Researcher: This site on the bacterial XisI protein mixes acidic and basic side chains, largely on helices, with hydrophobic ones on a neighbouring strand. How can an antibody Fv cover the greasy parts while giving the charges suitable partners?

The target sequence is: MDKLLKYKTLVKEVLASYARQGAVEPDSKEHLETQLLFDDTNLHYQVLRIGWQGIQNTFSVIFHIDIKDGKIWVQRNISDYDIIGDLEAKGIPKEDIVLAFYSPKMRPYTGYAEA

The starting design is: VH: QVQLQQSGAELVKPGASVKLSCKASGYTFTNYLIYWVKQRPGQGLEWIGEIDPKRGLTNFNEKFKSKATLTVDKSSSTAYMQLSSLTSEDSAVYYCTRGVSFEYWGQGTLVTVSA VL: DIQMTQSPASLSVSVGETVTITCRASENIYDLFAWYQQKQGKSPQLLVYAGTGLADGVPSRFSGSGSGTQYSLKINSLQSEDFGSYYCQHSFGKQITFGGGTKLEIK

Computed backbone of the complex, before any changes:
Amino acid sequence: MDKLLKYKTLVKEVLASYARQGAVEPDSKEHLETQLLFDDTNLHYQVLRIGWQGIQNTFSVIFHIDIKDGKIWVQRNISDYDIIGDLEAKGIPKEDIVLAFYSPKMRPYTGYAEA
Amino acid sequence: QVQLQQSGAELVKPGASVKLSCKASGYTFTNYLIYWVKQRPGQGLEWIGEIDPKRGLTNFNEKFKSKATLTVDKSSSTAYMQLSSLTSEDSAVYYCTRGVSFEYWGQGTLVTVSA
Amino acid sequence: DIQMTQSPASLSVSVGETVTITCRASENIYDLFAWYQQKQGKSPQLLVYAGTGLADGVPSRFSGSGSGTQYSLKINSLQSEDFGSYYCQHSFGKQITFGGGTKLEIK
């Protein structure tokens, strides 16, 4: 199977699955929406949470993932969801995952790809 | 070898409940969602819902939200679906599946609701 | 919710012919799309994932194509073991939805 097709598919599947399950909060969260923003041309994939909890506005990028140079760049994950573990469980090796929320100087110590 | 072994056929009366099981083997149970699918005789496939065995989170087809309850037992790597208030429209084969792309299917459990 | 329209509902064809089955989604599903084969009395089996990816062990006479809202499954040089039912499915958005199915019968 084509590596790029595999990685695009797995990233989109994991993010869409999160949006189906993780976006459903207890009934105390009334006007929140989870949006998927997928750009298959430039290989950018986001999950957004947008709306209101009472008078409190929310506009958050929950996940941002890029695919470049044959690797999955996890730019942002502010959730409790272990998306990196899910990707590894689906057969993506650590050397193909970049923890891009760490600086380049810190990445050698993560056990994942530096770039 | 990934396997999903489902419980045996059920013959039940209207108004009763039934609990179906799906025992998983050959992989780490908590790493993949379990999905449930209904197929009435001579009809197509309907998605019932899904459960994340790691997190206990569920999502349902709205049609089945009051009909089905999904649970897991991590220690036995078994997923369960309970169907309540059975009617003749619940007579069907019920499948469990694993993975976002429904890569692996159980053999199905026939439920027959008969007065 | 995103609707899936699968056509045709049935086909009666001979061994050796080429068939095409189509599914249309009411909105973009970003290739979160699969094809399944179900032989009589058996569980469905994954044929194509992501619109175009052939699942392991599936013969190369099967191919998936399409993107966005329109997807097709093509079976070249149909074999006797290919008859049965075929279903499309999407997994984008809040609901997972199957197409209505296509029954492929050998004439």

Modeller: Every structure and change in binding described here is a computational prediction, not an observation. H: and L: mark the antibody's heavy and light chains, target residues have no prefix, and numbering runs sequentially along each chain. Each trial modifies the incumbent, the best design so far.

Researcher: What do H:L33A, H:E50W and L:D31R do to the starting design?

Modeller: The variant underperforms in silico. Tryptophan in CDR-H2 cannot keep the salt bridge from H:E50 to R20, a plausible cost. The pose shifts, and H:A33 trades packing on Q21 for a backbone hydrogen bond with A89. L:R31 removes a like-charge pairing with D40 but only grazes K12.

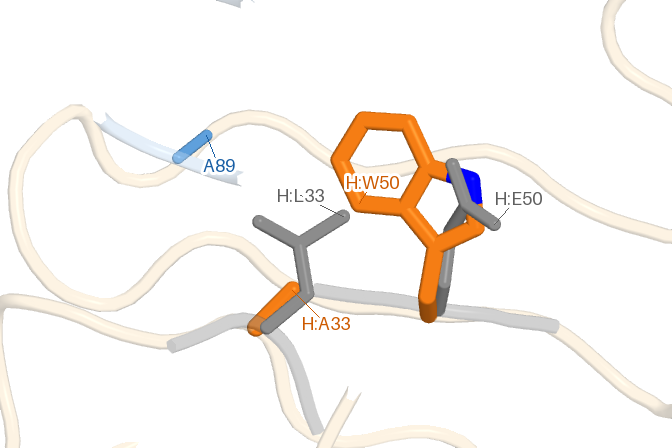
H:L33A and H:E50W near A89, with the old binder overlaid on the new pose, old side chains gray, new ones orange and target residues blue. Dashes in these pictures mark polar contacts in a single prediction; some don't hold up in repeat predictions, and the text doesn't count them.

Researcher: And H:E50Q, H:L57Q and H:S101D?

Modeller: The modelled interface deteriorates. Neutral H:Q50 gives up the R20 bridge, and H:Q57 loses a faint touch on Q21 as the pose moves. In CDR-H3, serine's hydrogen bond to E13 disappears, perhaps because aspartate repels that glutamate.

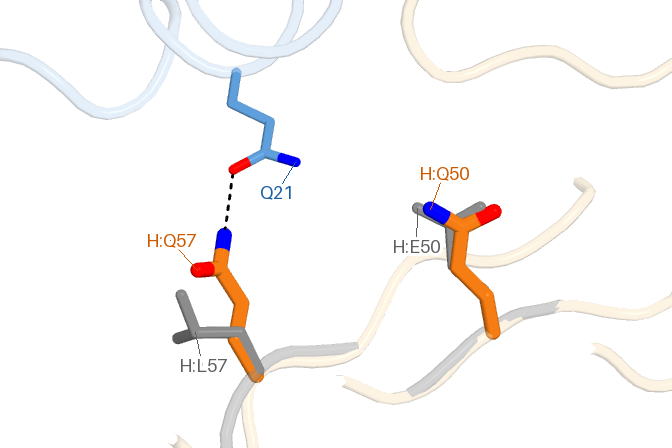
H:E50Q and H:L57Q near Q21, with the old binder overlaid on the new pose.

Researcher: How about H:Y32H, H:R55G and L:S91L?

Modeller: This set underperforms in silico. Glycine removes the CDR-H2 arginine that lies against Y81 and pairs with D86, probably a costly loss. H:H32 rests on K90 instead of bonding to the A89 backbone. L:L91 keeps its backbone bond to R20, which needs no serine hydroxyl.

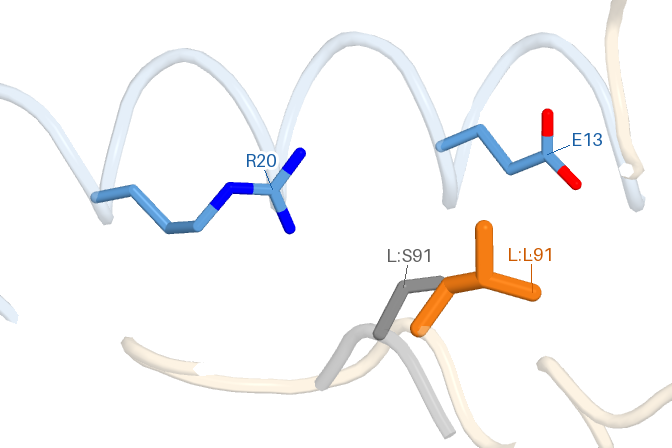
L:S91L with E13 and R20.

Researcher: What comes of H:N31D, H:T58L and L:G93Y?

Modeller: The modelled interface improves, and all three enter the new incumbent. Where glycine in CDR-L3 hardly reaches R20, L:Y93 covers A19, R20 and L36 and hydrogen-bonds to the T34 backbone. H:D31 stays against A89 and adds a backbone bond to K90, while H:L58 remains marginal at Q21. Elsewhere, L:F92 gains a backbone bond to R20. The added contacts may explain the gain, but no replacement is tested alone.

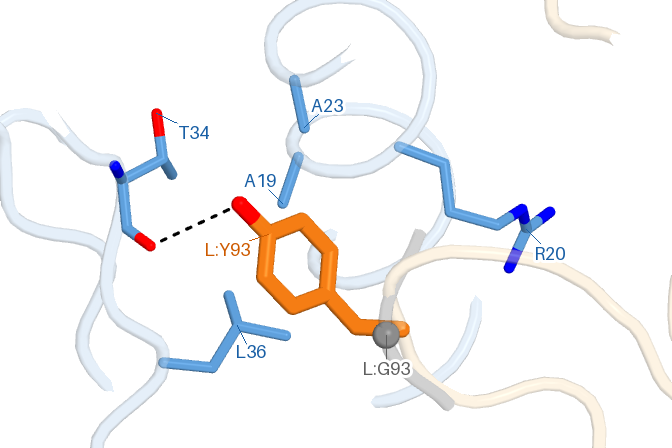
L:G93Y with A19, R20, T34 and L36.

Researcher: Next, H:L57K, L:Y30G and L:Q95E?

Modeller: They underperform badly in silico. H:K57 exchanges packing on Q21 and Y81 for a salt bridge with D86. Glycine in CDR-L1 keeps the backbone bond to K12 but uncovers F38, and L:E95 stays peripheral. The new charge pair apparently cannot repay the lost packing and the lost backbone bonds to K90 and R20.

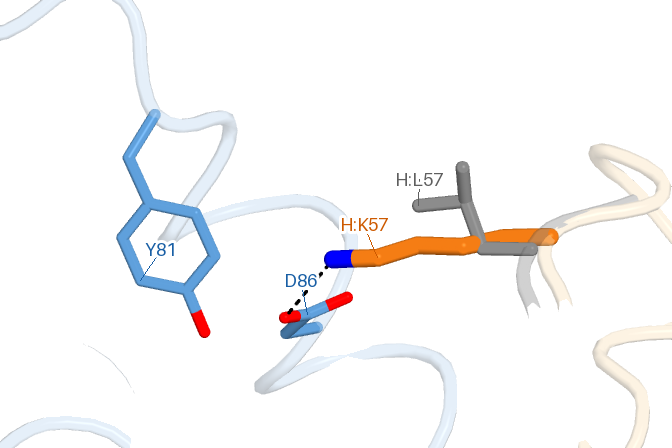
H:L57K with Y81 and D86, the old binder overlaid on the new pose.

Researcher: What about H:Y32S, H:L57A and L:Y49L?

Modeller: The modelled interface deteriorates sharply. Every side chain shrinks: H:S32 scarcely reaches K90, where tyrosine rests in the incumbent, H:A57 keeps Q21 but loses Y81, and framework residue L:L49 moves from L5 to M1. Thinner packing may be responsible, along with loss of the bridge from H:R55 to D86.

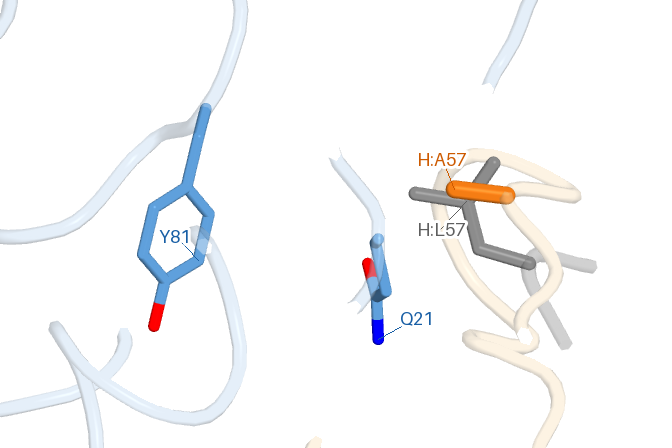
H:L57A with Q21 and Y81.

Researcher: How do H:D52N, H:V100H and L:Y93Q fare?

Modeller: They underperform heavily in silico, despite new contacts. H:N52 hydrogen-bonds to Q21, and H:H100 reaches beyond E13 to V14 and K90. However, L:Q93 retains only a brush with R20, and H:R55 loses D86. Those losses may outweigh the gains.

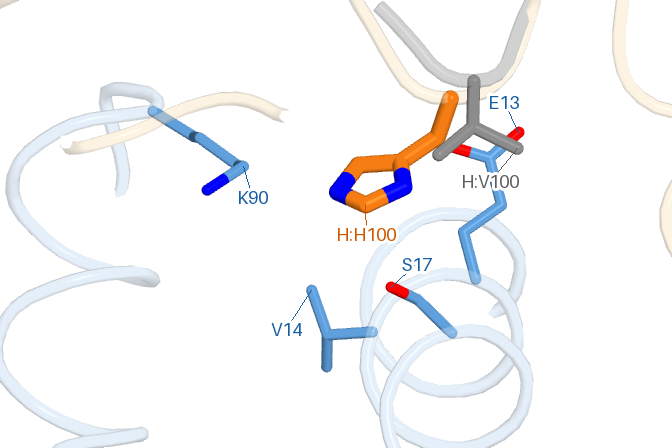
H:V100H with E13, V14, S17 and K90.

Researcher: And H:S101P, L:Y30R and L:Y49K?

Modeller: The modelled interface deteriorates greatly. Proline has no hydroxyl to bond with E13, L:K49 abandons hydrophobic L5, and H:D31 loses A89 and K90. L:R30 preserves tyrosine's contacts with K12 and F38, so the trouble may lie with the other replacements.

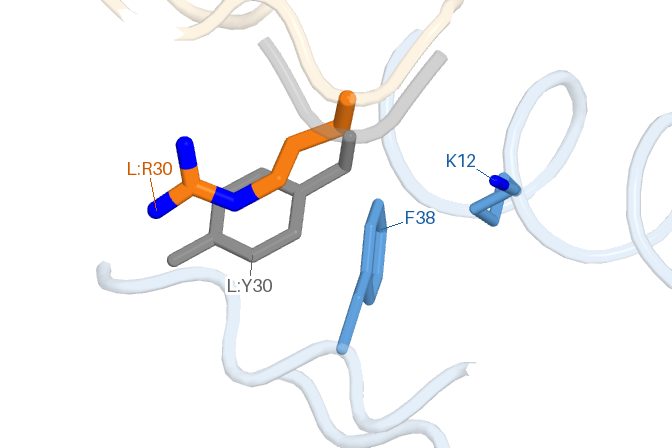
L:Y30R with K12 and F38.

Researcher: What happens with H:E50D, H:L58W and L:A50V?

Modeller: The variant underperforms severely in silico and cannot be placed reliably. In the incumbent, H:E50 pairs with R20, H:L58 skims Q21, and L:A50 in CDR-L2 sits against L5 and T9. A shorter acid or extra bulk might disturb that fit, but there are no new contacts to judge by.

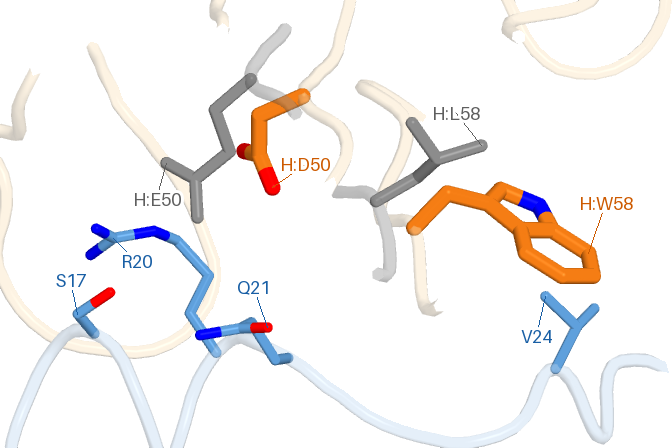
H:L58W and H:E50D with S17, R20, Q21 and V24.

Researcher: Then H:K54T, H:S101H and L:Y49L?

Modeller: The modelled interface deteriorates steeply, leaving no trustworthy pose. The original side chains bridge to D86, bond to E13 and lean on L5, respectively. Which disturbance matters most is unresolved.

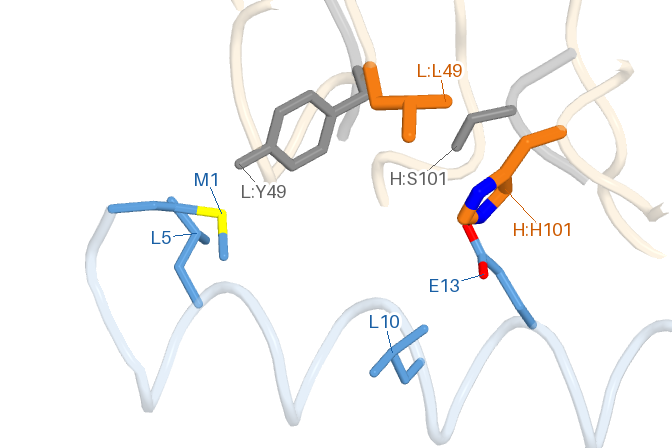
H:S101H and L:Y49L with M1, L5, L10 and E13.

Researcher: What of H:D31W, H:L33M and H:R55Y?

Modeller: In silico, they underperform by a wide margin. H:W31 keeps A89 but loses the bond to K90, and H:M33 remains loosely engaged. H:Y55 preserves packing on Y81 without arginine's charge, and H:K54 also lets go of D86. Leaving that acid without these partners probably hurts.

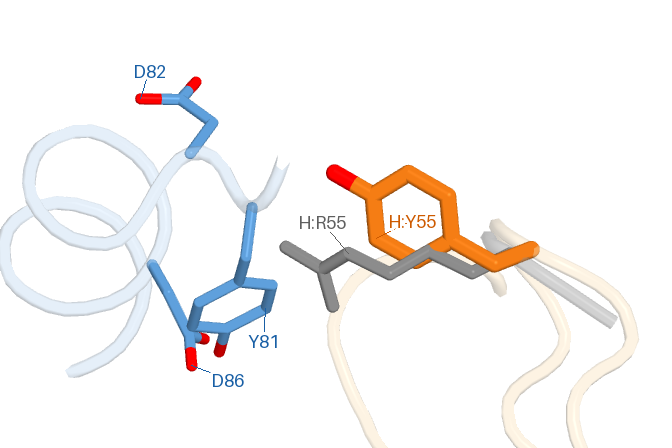
H:R55Y with Y81, D82 and D86.

Researcher: And H:Y32R, H:D52L and L:A50L?

Modeller: The modelled interface deteriorates drastically, and no dependable pose emerges. Judging only from the incumbent, arginine would bring positive charge beside K90, H:L52 would remove a polar group near Q21, and L:L50 could crowd L5 and T9.

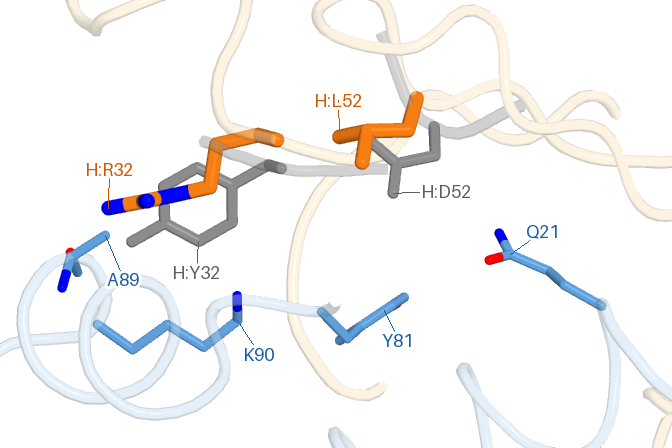
H:Y32R and H:D52L with Q21, Y81, A89 and K90, the variant overlaid on the earlier pose.

Researcher: How does the trial of H:L57Y, L:S91V and L:F92T go?

Modeller: It underperforms badly in silico, with its placement uncertain. Threonine removes the CDR-L3 ring covering L36 and F38, a plausible penalty. Yet the other replacements alter residues touching Q21, Y81 and R20, so the cause stays open.

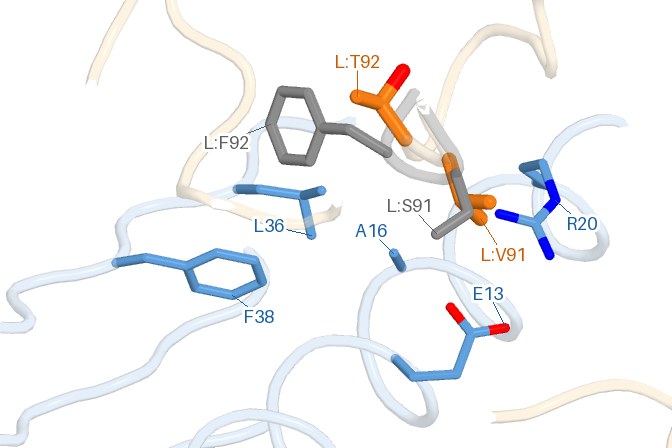
L:F92T and L:S91V with E13, A16, R20, L36 and F38.

Researcher: What about H:L58S, L:F92Y and L:Y93H?

Modeller: The modelled interface deteriorates sharply. H:S58 leaves Q21, L:Y92 holds L36 and F38 but loses the backbone bond to R20, and L:H93 keeps T34 and L36 while releasing A19 and R20. These more polar residues may seat the loops less well, as the bridge from H:R55 to D86 also goes.

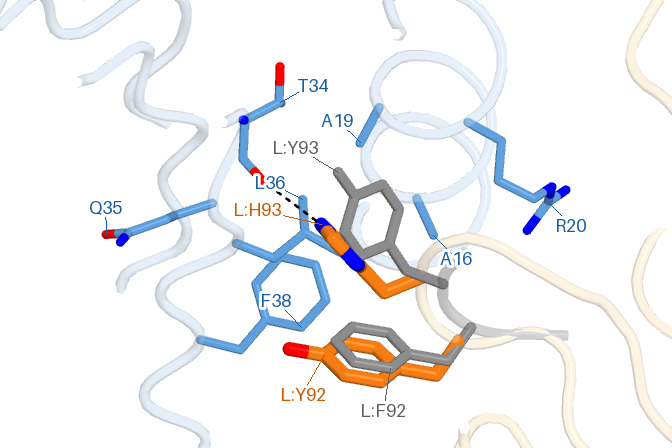
L:Y93H and L:F92Y with A19, R20, T34, L36 and F38.

Researcher: Next, H:Y32D, H:R55A and L:S91Y?

Modeller: This combination underperforms in silico. H:D32 turns packing on K90 into a salt bridge, and L:Y91 gains packing and a hydrogen bond at E13, although H:S101 loses its own bond there. Alanine reaches neither Y81 nor D86, which may more than cancel the gains.

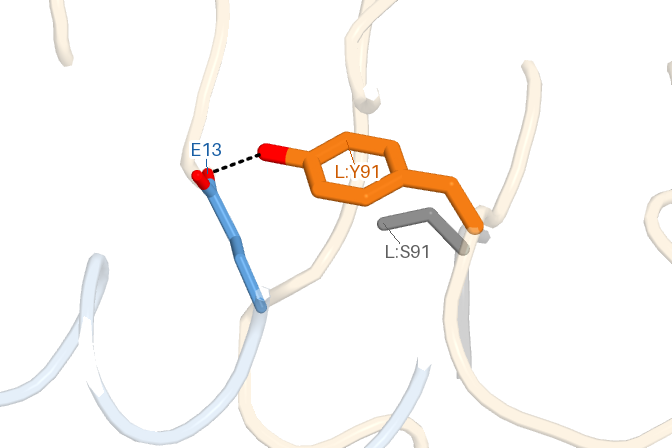
L:S91Y with E13.

Researcher: And L:F33L, L:Y93G and L:K94R?

Modeller: The variant far outperforms the incumbent in silico and takes its place. L:L33, like the phenylalanine before it, makes no stable contact. Restoring L:G93 surrenders tyrosine's packing and T34 bond, while L:R94 lies along S17 and Q21, where lysine only grazes R20. The pose shifts: H:D31 and H:L33 make backbone-to-backbone bonds with G91 and A89, while H:D31 releases its former partners and H:E50 loses R20. So neither L:Y93 nor that bridge is indispensable. Glycine's flexibility might let the antibody settle differently, but the credit belongs to the set.

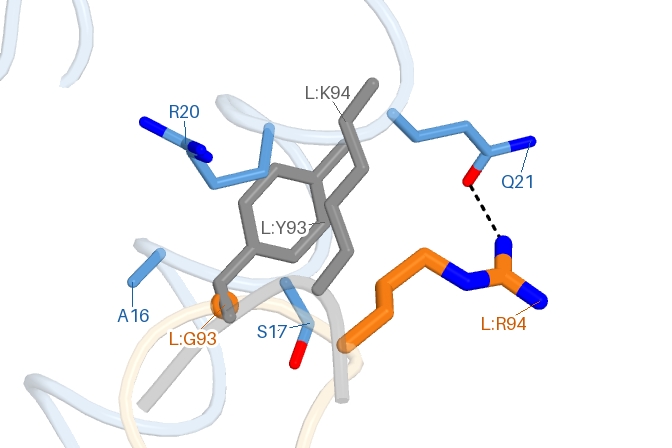
L:Y93G and L:K94R with A16, S17, R20 and Q21, the old binder overlaid on the new pose.

Researcher: From there, what do H:R55V, L:S91T and L:F92P do?

Modeller: The modelled interface deteriorates severely, with no reliable pose. In the incumbent, H:R55 pairs with D82 and D86, L:S91 bonds to E13, and L:F92 covers A16, R20 and L36. Valine lacks the charge and proline could distort CDR-L3, though both explanations are inferences.

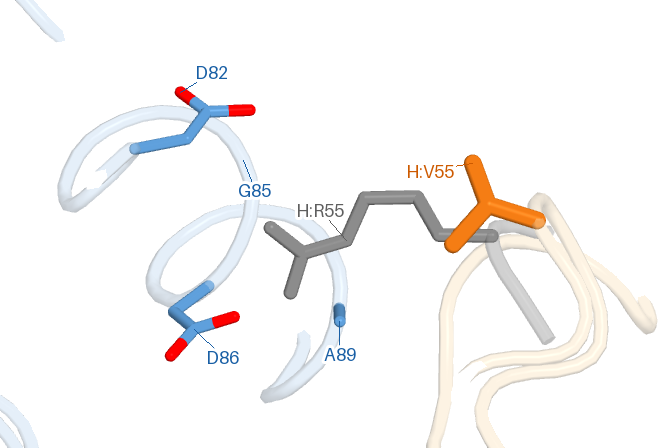
H:R55V with D82, G85, D86 and A89.

Researcher: What about H:L33N, H:V100F and H:S101G?

Modeller: They underperform greatly in silico. H:N33 leaves A89 and K90 to bond with S17. Valine at H:100 nestles among M1, K6, T9 and L10, whereas phenylalanine meets L10, E13 and K90. H:G101 adds only a graze of E13. The pose moves, restoring the H:E50 bridge to R20 but losing contacts with G91 and D82, apparently a poor exchange.

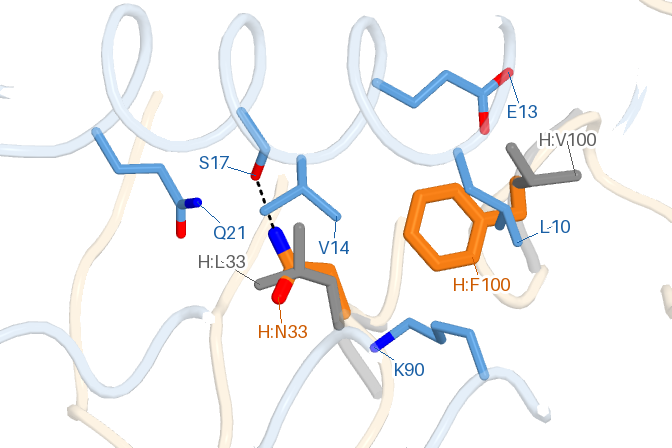
H:V100F and H:L33N with L10, E13, S17 and K90, the old binder overlaid on the new pose.

Researcher: Which design is best overall?

Modeller: The one carrying H:N31D, H:T58L, L:F33L and L:K94R, which far outperforms the start in silico and has a confidently predicted interface.

Its sequence is: VH: QVQLQQSGAELVKPGASVKLSCKASGYTFTDYLIYWVKQRPGQGLEWIGEIDPKRGLLNFNEKFKSKATLTVDKSSSTAYMQLSSLTSEDSAVYYCTRGVSFEYWGQGTLVTVSA VL: DIQMTQSPASLSVSVGETVTITCRASENIYDLLAWYQQKQGKSPQLLVYAGTGLADGVPSRFSGSGSGTQYSLKINSLQSEDFGSYYCQHSFGRQITFGGGTKLEIK

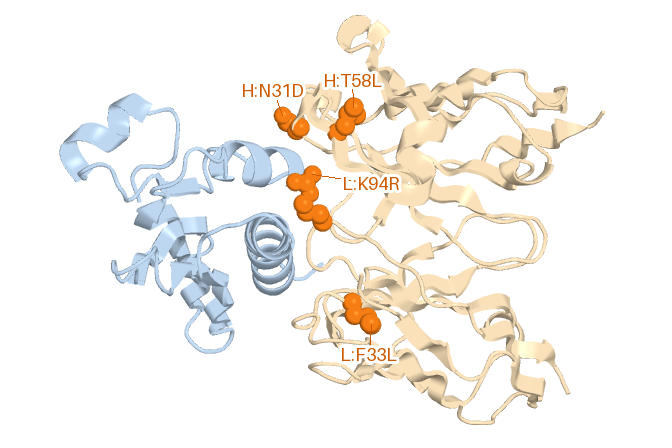
The whole final complex, with the target pale blue, the binder pale orange and side chains that differ from the start as orange spheres.

Researcher: So what does this target want from a binder?

Modeller: The predictions favor arginine at H:55 facing D82 and D86, an acid at L:27 facing R20, and arginine at L:94 along S17 and Q21. Aromatic L:Y30 and L:F92 cover the strand around L36 and F38. L:Y49 and the compact, nonpolar L:A50 and H:V100 fit the target's N-terminal region, while small, polar L:S91 bonds to E13. CDR-H1 meets A89 and G91 backbone to backbone, with H:Y32 against K90.

They disfavor sets that remove the charge at H:55, strip those aromatic rings, or enlarge L:A50, L:S91 or H:V100, although replacements made together leave each individual preference uncertain. A new salt bridge is no assurance of better predicted binding when packing or existing charge pairs are given up with it.